User: The target is immunity protein 50 of a polymorphic toxin system from Saccharothrix saharensis.

Target sequence: MTVLADFEVIVKGFVDIGDGAHEFSVDFDTSGVYSGKPAVIALRVRGLTALSEYDPEILINDQYIGRITATHWSDPKLQAEAANHWYSQHTAFAGHLLNNGKNTFRVRALKLKDPKPGNEYDNFAISSVVCFYHQEK

Starting nanobody, numbered sequentially: QVKLEESGGGLVQAGRSLRLSCAASEHLEDYSYTGWFRQAPGKERESVAVIYLSVDAISYADSVKGRFTISRDNAKKTLYLQMNSLKPEDTAVYYCAARVYGGSNGLSWGQGTQVTVSS

The predicted pose of the binder on its target:
């Protein structure tokens, strides 16, 4: 048995998430998945300003795999400035969560504790979403 | 700020169809997403159908898949929602919305159009 590495580009452009459309999902295909090794979602994120307890959730095939984390600063001015930058992150997950065939990538914003009209969710964008995984031959 | 104006709502019998229109003051293709949302009495606003322009993808709520179709006419700056096989559960105020790329407060809403489906 030979195990190879492969990847699928899930999102090339920018996707805005938050108030209004507070969750985003898209399908992507994988084949020959070797479940004996982890997979990784890589992405870029910008615009998160809320406390870390509101960091958005990442799901693969309806299974929670982790959160999108922002840089958090104790100084609110530094936190607001940091939110204007794109940050790269990686989230590893169990390879057996991937299907041979169609998978669903989902990001879900969390509702703020004291929501107000026009400010119910933290507003952010993601881009350059890639799934790295292993294949068996 | 884009101005959005919905039309085409009304009272309709279950099983029938309606087509909603949303006229925009600016070209829709320059937005991160455009879409239709609805709010039934006593419920939170939910997405119905959304076009994510940067990824060329359309997302439908599970409850409307196969019955509703979102489309747009870029030349007319108009977003449409074709609603077929309407059910009483589809009764709601329907809103169109557009979101600019990035930043907070980039979301614009129309004023809404009532759709009432009688059995």
């Amino acid at each position: 048995m030979t195990v190879l590495a492969d990847f699928e580009v899930i999102v090339k452009g920018f996707v805005d998430i938050g108030d209004g459309a507070h969750e985003f999902s898209v399908d992507f295909d994988t084949s020959g998945v070797y479940s004996g090794k982890p997979a990784v979602i890589a992405l870029r994120v910008r615009g998160l300003t809320a406390l870390s307890e509101y960091d958005p959730e990442i799901l693969i095939n309806d299974q929670y795999i982790g959160r999108i984390t922002a840089t958090h600063w104790s100084d609110p001015k530094l936190q607001a400035e940091a939110a204007n930058h794109w940050y790269s992150q990686h989230t590893a997950f169990a390879g057996h969560l991937l299907n041979n065939g169609k998978n669903t990538f989902r990001v879900r914003a969390l509702k703020l504790k004291d929501p107000k009209p026009g400010n119910e969710y933290d507003n952010f964008a993601i881009s350059s979403v890639v799934c790295f995984y292993h294949q068996e031959k | 700020q884009v101005k959005l104006e919905e039309s085409g709502g009304g009272l309709v019998q279950a099983g029938r169809s309606l087509r909603l229109s949303c006229a925009a003051s600016e070209h829709l293709e320059d937005y991160s997403y455009t879409g239709w949302f609805r709010q039934a009495p006593g419920k939170e606003r939910e997405s119905v159908a959304v076009i994510y322009l940067s990824v060329d993808a359309i997302s439908y709520a599970d409850s409307v898949k196969g019955r509703f179709t979102i489309s747009r006419d870029n030349a007319k700056k108009t977003l449409y929602l074709q609603m077929n096989s309407l059910k009483p559960e589809d009764t709601a105020v329907y809103y169109c919305a557009a979101r600019v790329y990035g930043g907070s407060n980039g979301l614009s809403w129309g004023q809404g159009t009532q759709v009432t489906v009688s059995s």

Every structure and binding effect here comes from computation, not experiment.

Can you tell me whether the binder mutations Ser32Arg, Tyr33Leu (both CDR1) and Gly102Leu (CDR3) damage the interface? All three original residues touch target Asp16, and Tyr33 also grips target Ala21.

Reply: Yes, binding likely suffers badly, and no reliable pose emerges. Larger side chains at 32 and 102 may crowd target Asp16, while leucine lacks Tyr33's hydrogen-bonding hydroxyl.

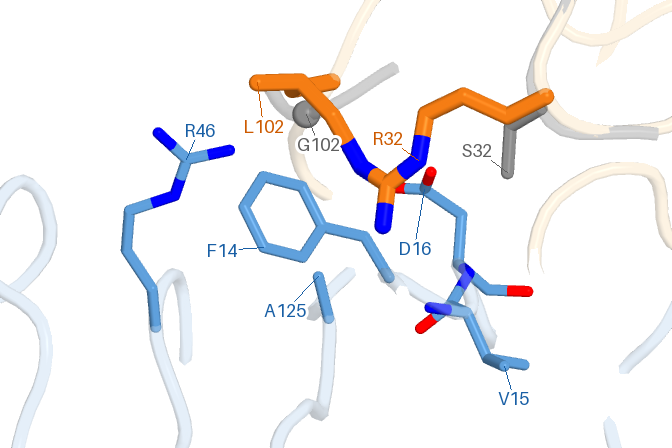
Gly102Leu and Ser32Arg overlaid on the earlier pose near target Asp16 and Arg46, with old side chains gray, new ones orange and target residues blue. Only one of the repeated predictions is pictured each time, with dashes for its possible hydrogen bonds; some don't hold up in repeat predictions, and the text doesn't count them.

User: Do Val100Thr, Tyr101Phe and Ser104Arg in CDR3 hurt binding? Val100 grazes target Asp16, Tyr101 rests on target Phe14, and Ser104 has no stable partner.

Reply: No, they are predicted to help, and this becomes the working design. Thr100 and Phe101 keep those contacts, suggesting the tyrosine hydroxyl is dispensable. Arg104 brushes target Gly47, Thr49 and Ala83. Its reach may contribute, but no mutation is isolated.

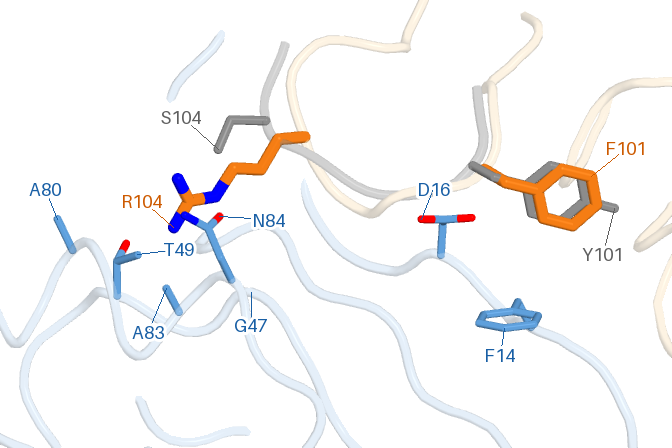
Tyr101Phe and Ser104Arg near target Phe14, Gly47 and Thr49.

User: Summarise the consequence of Ser32Thr, Tyr52Arg and Phe101Leu. Ser32 hydrogen-bonds to target Asp16, Tyr52 in CDR2 lies against target Val15 and Phe24, and Phe101 meets target Phe14.

Reply: Sharply reduced predicted binding, with no dependable pose. Removing two aromatic rings and bringing a charge to a hydrophobic patch could explain it.

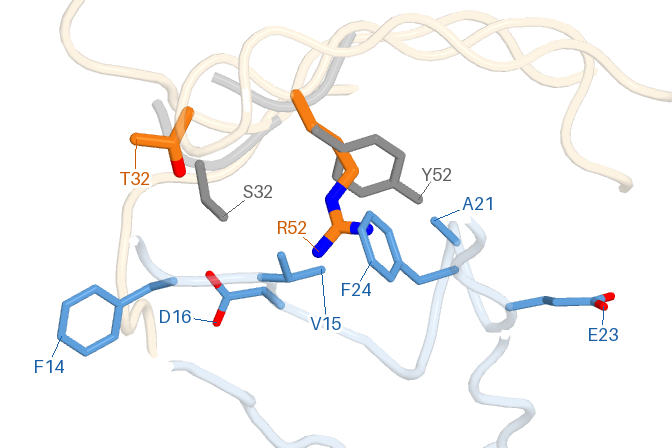
Tyr52Arg and Ser32Thr overlaid on the earlier pose near target Val15, Asp16 and Phe24.

User: With Tyr33Gly, Gly102Ala and Arg104Tyr, does the binder hold on differently? Tyr33 covers target Asp16 and Ala21, Gly102's backbone bonds to target Asp16 and Arg46, and Arg104 skims target Gly47.

Reply: Yes, it is predicted to lose much of its hold, and its placement is uncertain. Losing Tyr33's ring probably leaves a gap, though the CDR3 mutations may also matter.

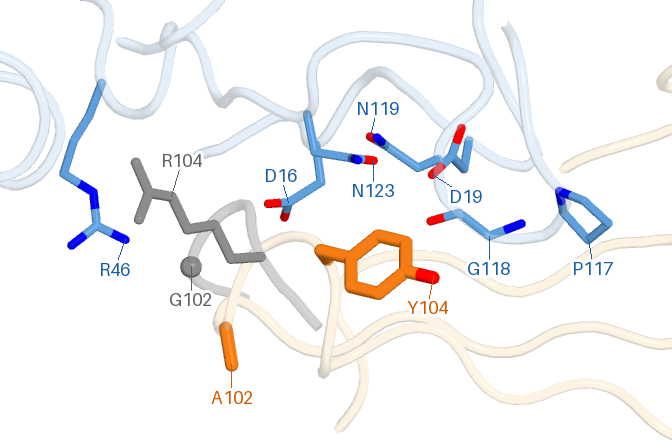
Gly102Ala and Arg104Tyr overlaid on the earlier pose near target Asp16, Arg46 and Asn123.

User: Determine whether Tyr33Asn, Tyr52Ile and Phe101Gln retain, exceed or fall short of the working design's binding. These rings contact target Ala21, Phe24 and Phe14, respectively.

Reply: The variant falls far short in the prediction, without a trustworthy pose. The smaller replacements probably cannot cover the same nonpolar surfaces.

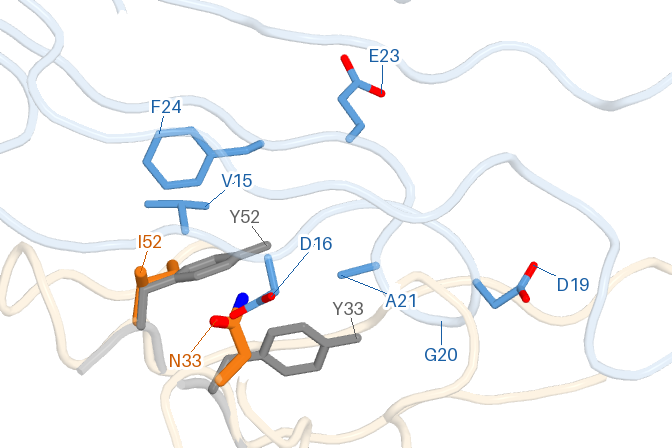
Tyr33Asn and Tyr52Ile overlaid on the earlier pose near target Val15, Ala21 and Phe24.

User: Thinking about Tyr33Glu and Phe101Trp, where the current rings sit against target Asp16 and Phe14. Worth it?

Reply: Probably not; binding is predicted to fall steeply, with no clear pose. Glutamate could repel target Asp16, and tryptophan may be too large.

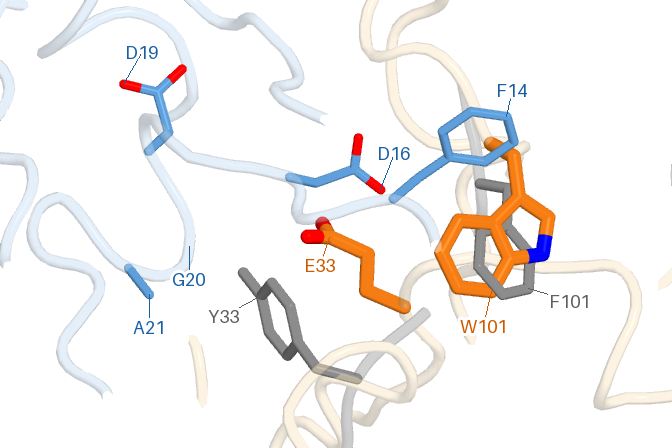
Phe101Trp and Tyr33Glu near target Phe14, Asp16 and Ala21.

User: Would Thr100Arg and Gly106Pro damage the interface? Thr100 only grazes target Asp16, and Gly106 makes no lasting contact.

Reply: Yes, binding likely suffers greatly, and the pose is unresolved. The contacts don't explain this; CDR3's shape may be disturbed.

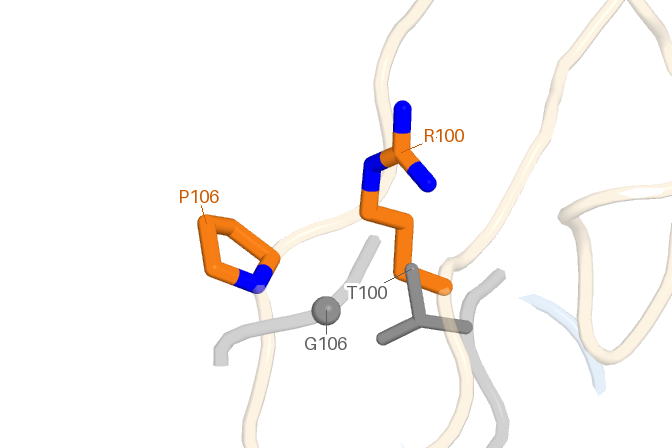
Thr100Arg and Gly106Pro, with no target residue close enough to draw.

User: Do Gly103Glu and Leu107Arg hurt? Gly103's backbone bonds to target Asp16, and Leu107 leans on target Asp19.

Reply: Yes, predicted binding drops heavily, leaving no credible pose. Glu103 may be unwelcome beside an aspartate, but Arg107 could share the blame.

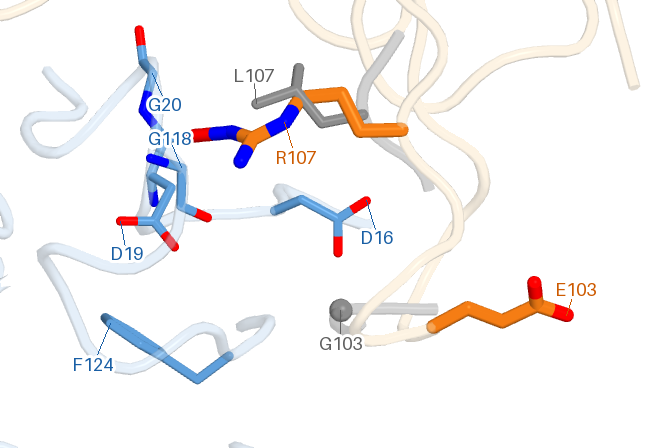
Leu107Arg and Gly103Glu near target Asp16, Asp19 and Phe124.

User: Summarise the effect of Ala57Ile in CDR2, where alanine has no consistent target contact.

Reply: Enhanced predicted binding, so it joins the working design. Ile57 reaches target Phe24 and Val26, probably burying hydrophobic strand surface that alanine is too short to cover. Elsewhere, Arg104 gains a hydrogen bond to target Asn119, while Val55 leaves target Val11.

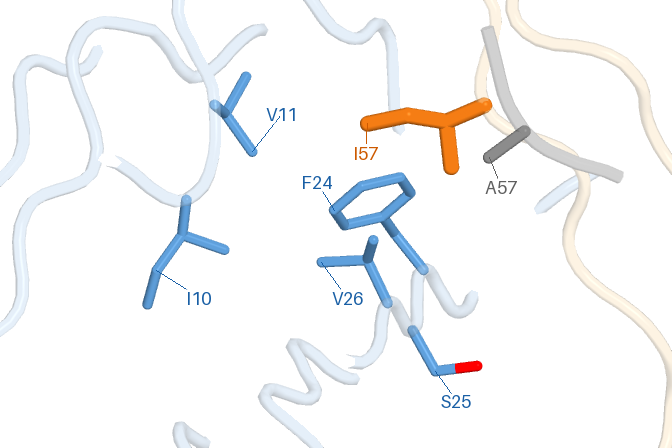
Ala57Ile near target Val11, Phe24 and Val26.

User: Do Val55Thr and Arg99Lys change the binder's hold? Val55 touches target Gly13 and Val15. Arg99 forms a salt bridge with target Asp16 and a hydrogen bond with target Asn123.

Reply: Yes, it is predicted to hold on better, and both carry forward. Thr55 meets target Gly13 and Phe14, Ile57 adds target Val11, and Lys99 only brushes target Asp16. Improved packing may outweigh the lost bonds, though the contacts leave the cause unclear.

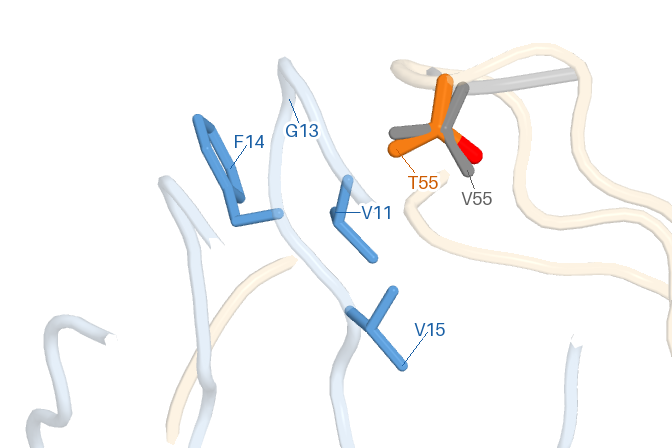
Val55Thr near target Gly13, Phe14 and Val15.

User: Determine how Ser32Ile, Ile57Leu and Arg104Ser compare with the working design. Ser32 bonds to target Asp16, Ile57 covers target Val11, Phe24 and Val26, and Arg104 contacts target Asn119 and Asn123.

Reply: They fall short in predicted binding. Ile32 touches target Phe14 and Asp16 without the hydrogen bond, Leu57 misses target Phe24, and Ser104 shifts to target Asp19 and Gly118. Any of these could be costly.

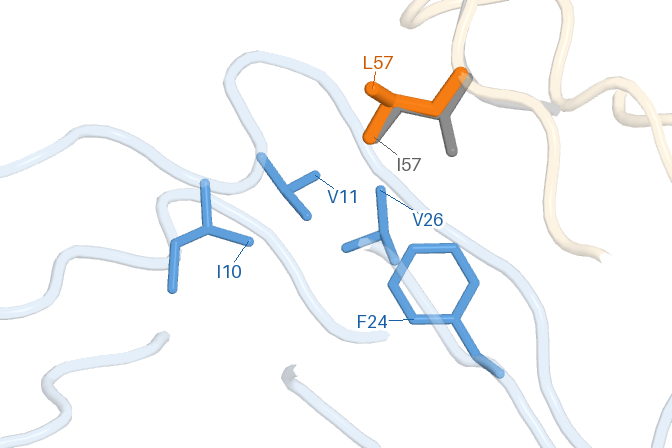
Ile57Leu near target Val11, Phe24 and Val26.

User: Thinking about Ser32Met and Thr55Leu. Ser32 bonds to target Asp16, and Thr55 sits against target Gly13 and Phe14. Worth it?

Reply: Probably not; a large loss is predicted, with no settled pose. Both replacements add bulk where space may be tight, and methionine lacks serine's hydroxyl.

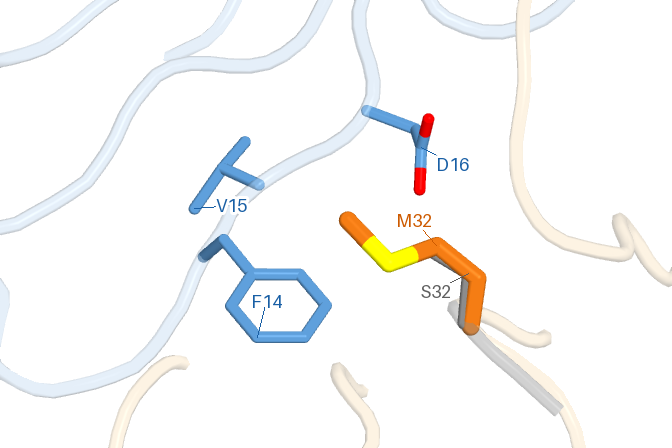
Ser32Met overlaid on the earlier pose near target Phe14, Val15 and Asp16.

User: Would Tyr33Trp alone damage the interface? Tyr33 contacts target Asp16 and Ala21, hydrogen-bonding to the latter's backbone.

Reply: Yes, binding likely suffers. Trp33 lies on target Gly20 and Ala21 but loses the hydrogen bond and the Asp16 contact, although Lys99 gains a salt bridge there. Tyrosine's particular shape and hydroxyl seem to matter.

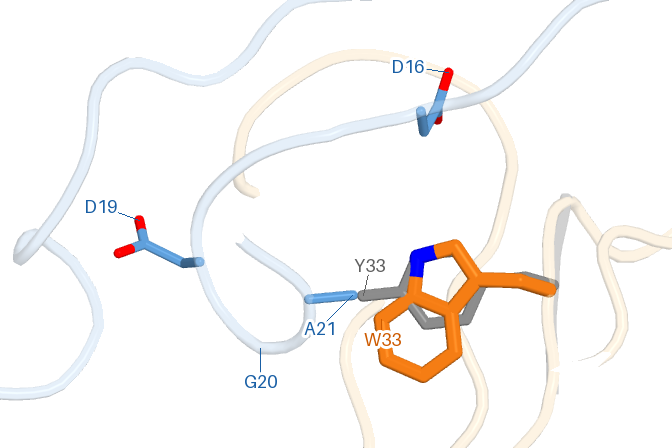
Tyr33Trp near target Asp16, Gly20 and Ala21.

User: Do Thr55Ala, Gly106Pro and Leu107Val hurt? Thr55 meets target Gly13 and Phe14, Gly106 has no steady partner, and Leu107 rests on target Asp19 and Gly20.

Reply: No, predicted binding is essentially unchanged, and the working design stays. Ala55 keeps target Gly13, Pro106 remains unengaged, and Val107 makes only glancing contact, so the trimmed atoms seem expendable. Proline being tolerated here points toward Thr100Arg in the earlier loss, though the background differs.

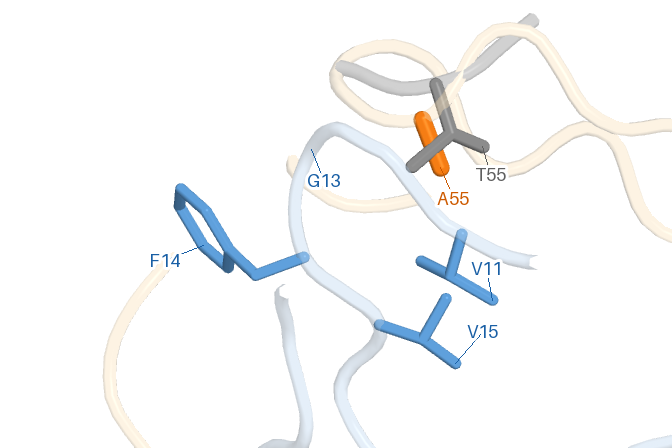
Thr55Ala near target Gly13 and Phe14.

User: Summarise the effect of Thr55Ala and Leu107Val with Gly103Val. The first two start from those same contacts, and Gly103 lightly touches target Asp16 and Asn123.

Reply: Enhanced predicted binding, making this the working design. Val103 settles against target Asn123 and Phe124, Ala55 keeps target Gly13, and Val107 skims target Gly20. Gly102 and Arg104 lose their bonds to target Asp16 and Asn119. Val103's nonpolar packing is the likeliest benefit, although this variant also differs from the previous one by retaining Gly106.

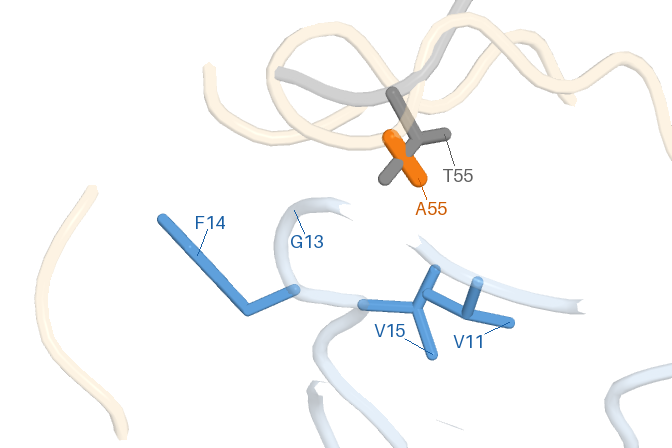
Thr55Ala near target Val11, Gly13 and Phe14.

User: Do Ser54Phe and Val107Ser alter the hold? Ser54 in CDR2 touches target Phe14 and bonds to its backbone, while Val107 grazes target Gly20.

Reply: Yes, it is predicted to weaken greatly. Phe54 still touches target Phe14, bonding backbone to backbone, and Ser107 still grazes target Gly20, but binder Ser59 leaves target Phe24. The ring may displace CDR2, though these modest shifts don't fully explain the drop.

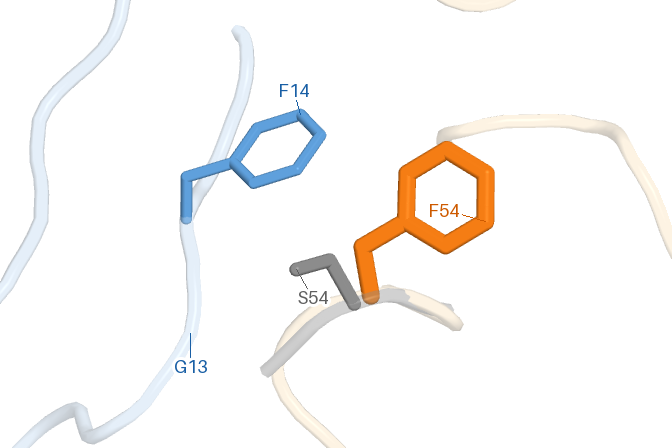
Ser54Phe near target Gly13 and Phe14.

User: Which design is best overall, and what does this target want?

Reply: The working design that gained Gly103Val is predicted to bind far better than the start, with a confidently modelled interface. It carries Val55Ala, Ala57Ile, Arg99Lys, Val100Thr, Tyr101Phe, Gly103Val, Ser104Arg and Leu107Val.

Final sequence: QVKLEESGGGLVQAGRSLRLSCAASEHLEDYSYTGWFRQAPGKERESVAVIYLSADIISYADSVKGRFTISRDNAKKTLYLQMNSLKPEDTAVYYCAAKTFGVRNGVSWGQGTQVTVSS

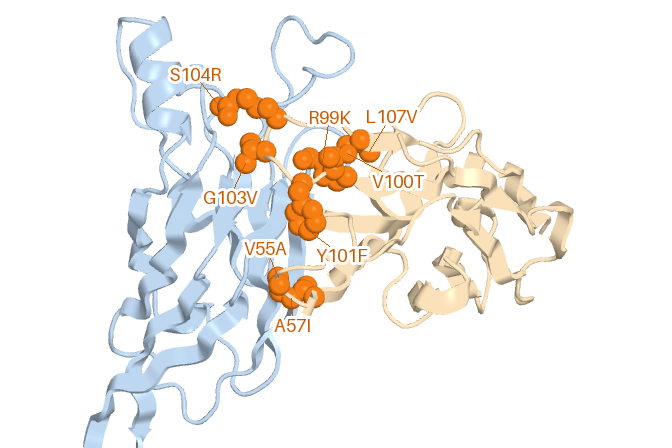
The whole final complex, with the target pale blue, the binder pale orange and side chains differing from the start as orange spheres.

The predictions favor hydrophobic cover for the target's strands: Ile57 on target Val11, Phe24 and Val26, Tyr52 on target Val15 and Phe24, Phe101 on target Phe14, and Val103 on target Phe124. Around target Asp16, they favor a small hydrogen-bonding Ser32, a positive residue at 99, and Tyr33, which also bonds to target Ala21's backbone. The unchanged framework adds Phe37 and Trp109 against target Gly20, plus salt bridges from binder Glu44, Asp62 and Lys65 to target Lys111, Arg106 and Asp27.

They disfavor replacing Tyr33 or Tyr52, placing acidic residues near target Asp16, and adding bulk at binder positions 32, 54, 55, 100 or 102. Most of those warnings rest on combined mutations; only Ala57Ile and Tyr33Trp are assessed alone.